# Side-chain replacements in a nanobody against a secreted bacterial protein

The target was a secreted bacterial protein, or possibly one domain of it: MIRRLLLAVALSAALSACASAPPASPQDQFFANLHALCGQSFAGRAVTTDSADAGLASERLVMQVRECSDHEIRVPFHVGENRSRTWVITRTGAGLRLKHDHRHEDGTEDTLTQYGGDTTSEGTAERQEFPADAFSRELFTRNNTPASVANVWAVEIHPGRTFAYELQRPNRRLRVEFDLTAPIAAPPAPWGAD

The starting binder was a 119-residue nanobody (VHH): DVQLVESGGGLVQAGGSLRLSCAASGFTFSSYSMYWGRQAPGKGREWVSGISASGGSTAYASSVKGRFTISRDNAKNTLYLQMNNLKPEDTALYYCARLDLYPDPELYWGQGTQVTVSS

Numbering runs sequentially along each chain and follows no antibody scheme. All structures were modelled, and all effects on binding are computed estimates, untested by experiment.

The site included a helical stretch of the target from Ser51 to Ser58 and the adjoining Glu59, which faced the binder's CDR1 and framework Trp47. CDR2 met target Glu81. CDR3 reached across target Val79, Tyr115 and Phe140 to the basic residues Arg169 and Arg172. Each design was compared with its parent sequence, the best one up to that point.

## 1. Y102P

Binder Tyr102, in CDR3, lay against target His102, Asp110, Leu112 and Tyr115 and hydrogen-bonded to Asp110. Predicted engagement of the target waned in the Y102P variant.

Proline touched only Tyr115, the binder shifted, and binder Pro105 lost its backbone hydrogen bond to target Arg172. The small, rigid ring probably could not cover the surface that tyrosine had.

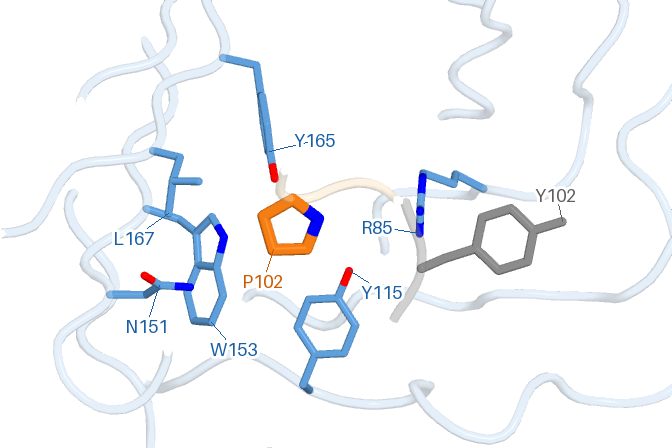
Y102P, with the old binder laid onto the new pose, shows the old side chain in gray, the new in orange, and target residues including Arg85, Tyr115 and Trp153 in blue. Dashes in these pictures mark polar contacts in a single prediction; the text goes by what most predictions agree on, which may be fewer bonds.

## 2. S33T

Binder Ser33, in CDR1, formed a hydrogen bond with target Glu59. With S33T, modelled binding deteriorated sharply against the parent sequence.

Threonine only grazed Glu59, and the binder moved. Although the hydroxyl remained, the added methyl group may have kept it from pointing toward the carboxylate.

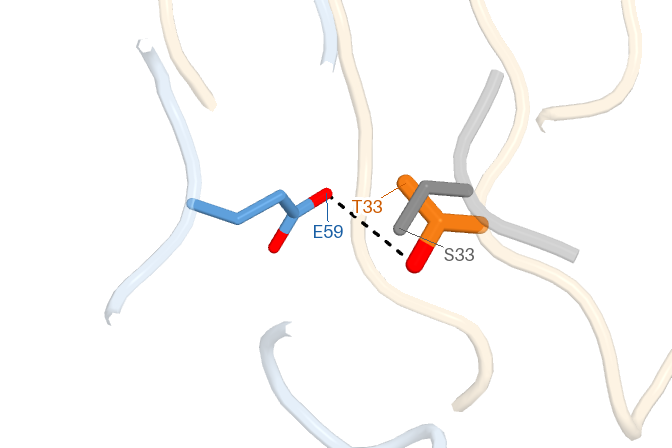
S33T is shown beside target Glu59.

## 3. L99R

Binder Leu99, in CDR3, rested on target Gly55. The L99R variant was predicted to bind far less strongly.

No reliable placement of the binder emerged, so arginine's contacts were unknown. A long, charged side chain may have been hard to bury against this largely nonpolar part of the helix.

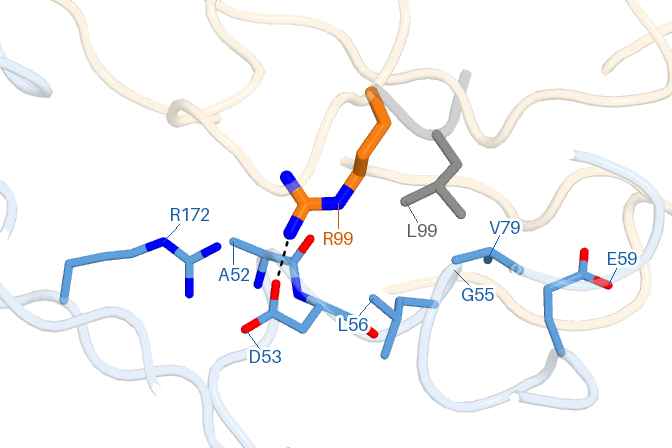
L99R is shown with target Ala52, Gly55, Leu56 and Val79.

## 4. S52N

Binder Ser52, in CDR2, sat against target Glu81. The computed verdict on S52N was an impaired binder.

Asparagine scarcely met Glu81. Side-chain hydrogen bonds from binder Ser54 to target Glu81 and from binder Tyr102 to target Asp110 also disappeared. The larger amide perhaps disturbed the close fit of CDR2.

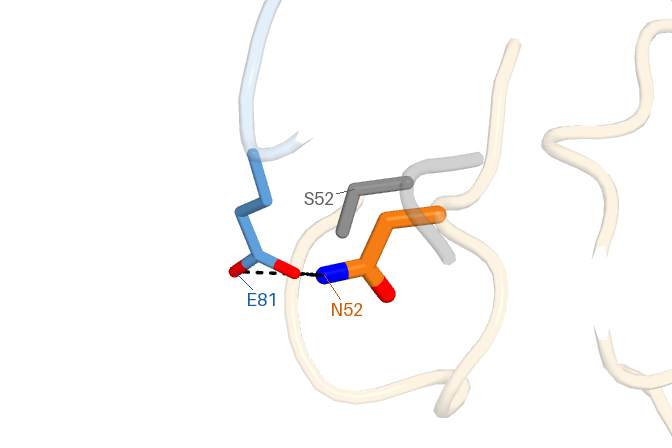
S52N is shown beside target Glu81.

## 5. L101E

Binder Leu101, in CDR3, contacted target Val79, Asn82 and Arg85, and its backbone hydrogen-bonded to Arg85. Once L101E was made, the modelled interaction was severely undermined.

Glutamate still touched Arg85 and formed hydrogen bonds to target Asn82, Ser84 and, through the backbone, His102. Other contacts came and went, with binder Asp104 and Pro105 losing bonds to target Ser148 and Arg172. The new carboxylate lay near target Asp110, so repulsion and the loss of nonpolar packing probably outweighed the added bonds.

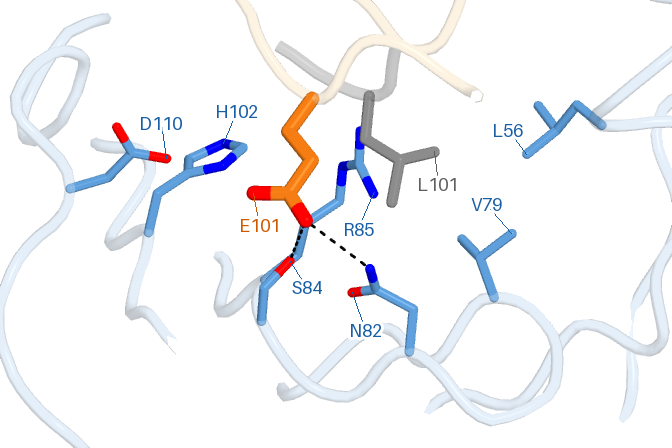
L101E is shown with target Val79, Asn82, Ser84, Arg85, His102 and Asp110.

## 6. L101K

This design put lysine in place of the same leucine, next to target Val79, Asn82 and Arg85. Predicted engagement by the L101K variant waned steeply.

The complex could not be modelled with confidence. Since both charges had fared badly, the position seemed to need leucine's nonpolar character more than any particular charge.

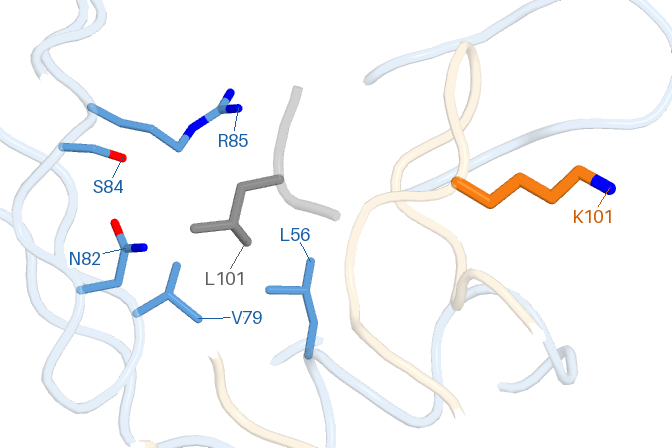
L101K, laid onto the earlier design's pose, is shown with target Leu56, Val79, Asn82 and Arg85.

## 7. L101Q

Here uncharged glutamine replaced binder Leu101, the neighbor of target Val79, Asn82 and Arg85. The L101Q variant was expected to bind much less strongly.

Its position on the target was uncertain. Charge alone could therefore not explain the results at this position, and leucine's branched hydrocarbon probably suited Val79 better than a polar tip did.

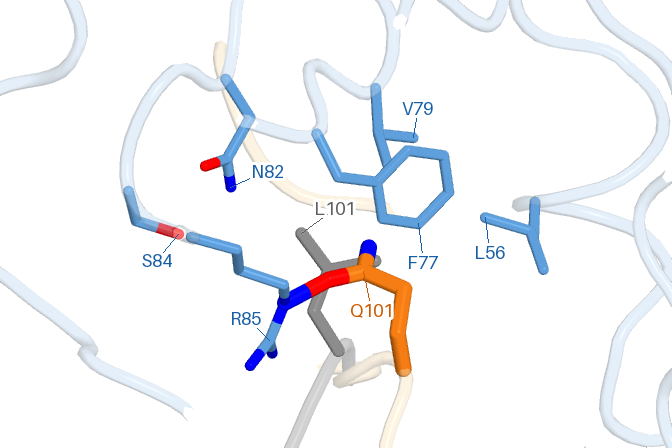
L101Q is shown with target Leu56, Phe77, Val79 and Arg85.

## 8. Y35W

Binder Tyr35, in CDR1, leaned on target Gly55 and hydrogen-bonded to its backbone and to target Glu59. For Y35W, the predicted verdict was a badly impaired binder.

No dependable arrangement of the two chains was found. Tryptophan lacks the hydroxyl and has a broader ring system, which may not have fitted so near the helix.

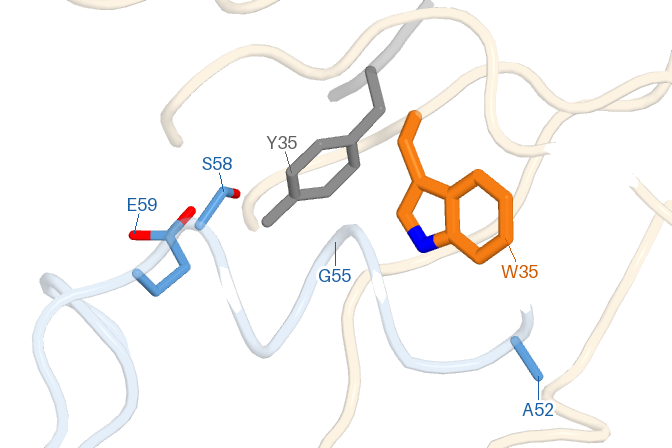
Y35W is shown with target Ala52, Gly55, Ser58 and Glu59.

## 9. Y35T

Threonine next replaced the same tyrosine, with its hydrogen bonds to target Gly55 and Glu59. Once Y35T was made, the predicted interaction was strengthened, and this design became the parent sequence.

Threonine itself hardly reached Gly55. However, binder Ser33 now packed against target Glu59, the backbone of binder Ala53 hydrogen-bonded to Glu59, and binder Ser57 bonded to the backbone of target Ser58. In exchange, binder Trp47 left target Ser58, and binder Ser54 and Tyr102 lost bonds to target Glu81 and Asp110. Removing bulk probably let CDR1 and CDR2 settle better around the end of the helix.

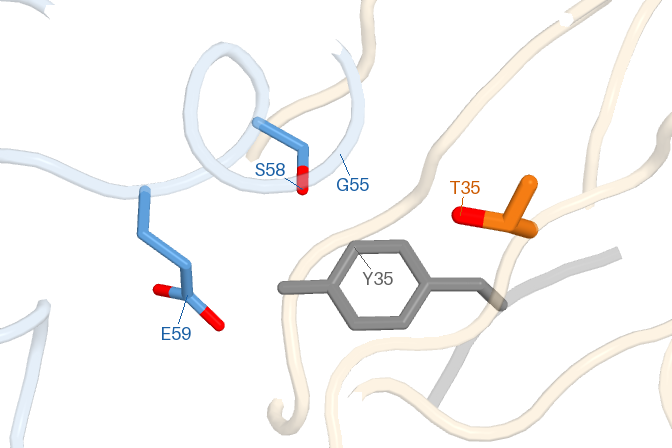
Y35T is shown with target Gly55, Ser58 and Glu59.

## 10. L107M

In the new parent sequence, Leu107 of CDR3 lay against target Ser51 and Ala52. Computed engagement fell markedly in the L107M variant.

The model gave no trustworthy contacts to explain this. Methionine is also nonpolar, so leucine's branched, less flexible shape may have mattered.

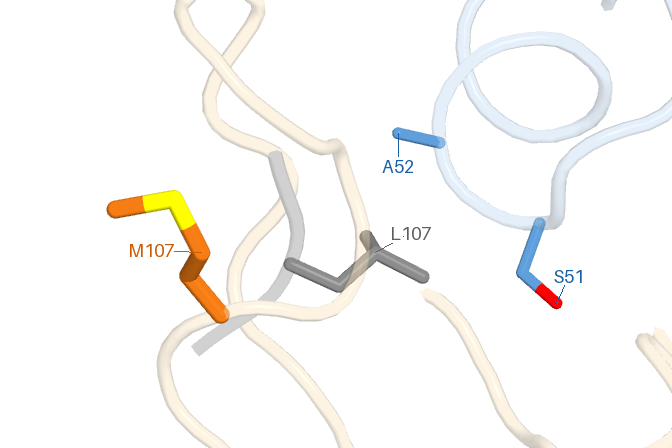
L107M, laid onto the earlier design's pose, is shown with target Ser51 and Ala52.

## 11. A59V

Binder Ala59, in CDR2, touched target Ala57. With A59V, predicted binding improved over the parent sequence, and the replacement was carried forward alongside Y35T.

Valine kept the contact with Ala57 and also reached target Ser58. Its extra methyl groups probably filled spare room along the helix.

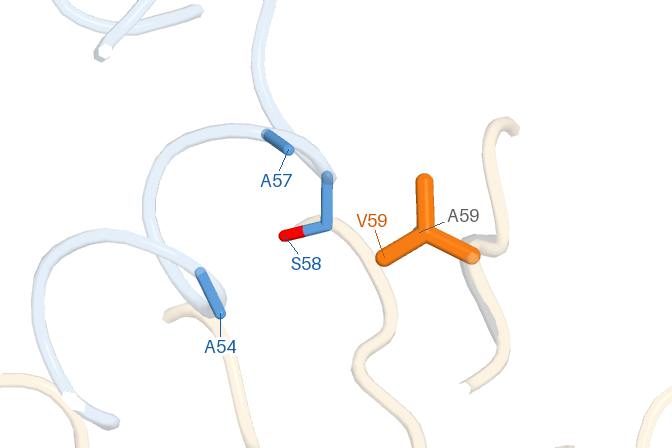
A59V is shown with target Ala54, Ala57 and Ser58.

## 12. L107K

Lysine replaced binder Leu107, which rested on target Ser51 and Ala52. The L107K variant was predicted to bind far less strongly than the Y35T+A59V parent sequence.

The binder could not be placed reliably. Neither of those target residues offers a negative charge, so lysine may have given up contact with water for little return.

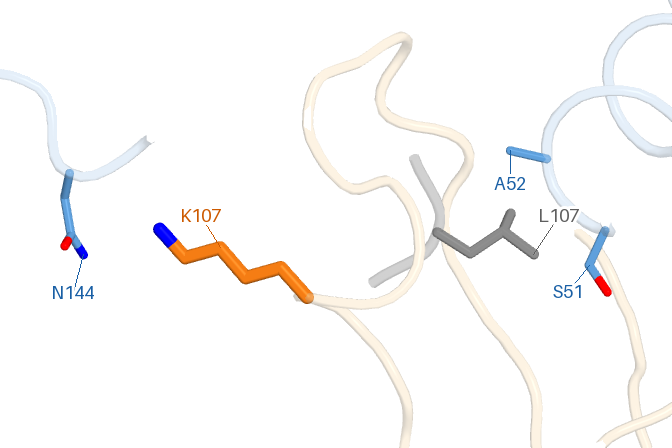
L107K, laid onto the earlier design's pose, is shown with target Ser51, Ala52 and Asn144.

## 13. L101K

This replacement recurred in the Y35T+A59V background, where binder Leu101 contacted target Val79 and Asn82. The computed verdict was again a greatly impaired binder.

As before, no convincing complex emerged. The changes in CDR1 and CDR2 had apparently not relaxed the preference for a nonpolar residue here.

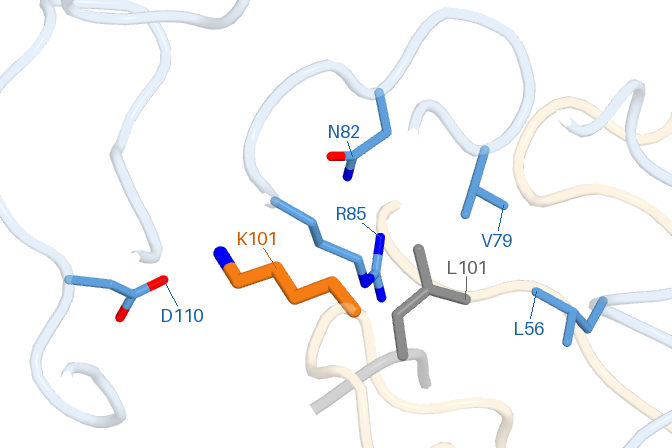
L101K is shown with target Val79, Asn82, Arg85 and Asp110.

## 14. P103N

Binder Pro103, in CDR3, nestled against target Tyr115, Phe140 and Thr145, while its backbone hydrogen-bonded to target Arg85 and Tyr115. Once P103N was made, the modelled interaction was heavily undermined.

Asparagine retained Arg85 and Phe140 and added a hydrogen bond to target Ser148, but lost Tyr115 and Thr145. Binder Tyr102 also lost its contacts with target Asn82 and His102. Proline probably both matched the aromatic surface and held the loop in shape for its neighbor.

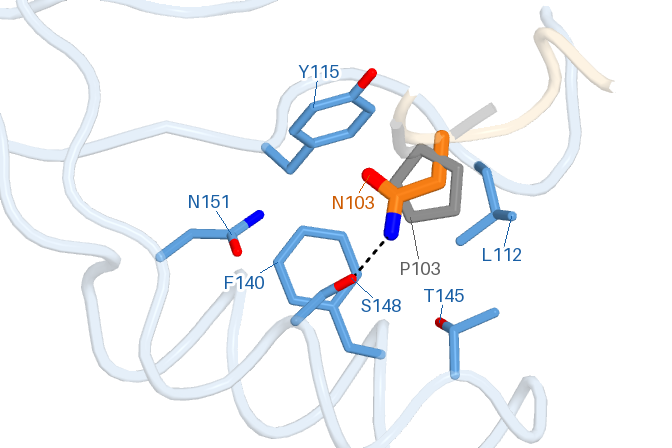
P103N is shown with target Tyr115, Phe140, Thr145 and Ser148.

## 15. L107Y

Tyrosine took the place of binder Leu107, beside target Ser51 and Ala52. Predicted engagement by the L107Y variant dropped greatly.

The modelled placement was too uncertain to show why. With methionine, lysine and tyrosine all disfavored, this spot seemed to select for leucine's particular size and shape.

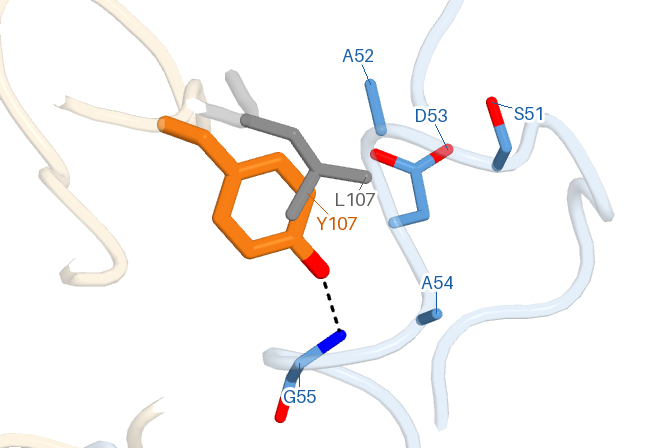
L107Y is shown with target Ser51 through Gly55.

## The resulting binder and the target's preferences

The best design was Y35T+A59V, predicted to bind far better than the starting nanobody: DVQLVESGGGLVQAGGSLRLSCAASGFTFSSYSMTWGRQAPGKGREWVSGISASGGSTVYASSVKGRFTISRDNAKNTLYLQMNNLKPEDTALYYCARLDLYPDPELYWGQGTQVTVSS

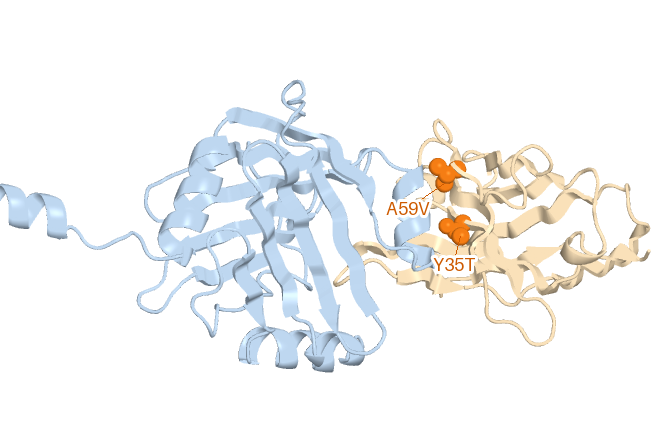
The whole final complex is shown with the target in pale blue, the binder in pale orange, and the Y35T and A59V side chains as orange spheres.

CDR3 carried much of the modelled interface. The predictions favored keeping binder Leu99 and Leu107 against the target helix, Leu101 against target Val79, an aromatic Tyr102 beside target His102, and a rigid Pro103 on target Tyr115 and Phe140. Binder Asp104 and Glu106 formed salt bridges with the target's Arg169 and Arg172 patch, and binder Trp47 and Pro105 added packing, although no design tested these positions.

In CDR1 and CDR2, the predictions favored compact side chains: serine at 33 to bond with target Glu59, serine at 52, threonine rather than an aromatic ring at 35, and valine at 59 against target Ala57 and Ser58. They argued against enlarging those serines, against charged or polar substitutes for the CDR3 leucines, and against trading a close nonpolar fit for extra hydrogen bonds.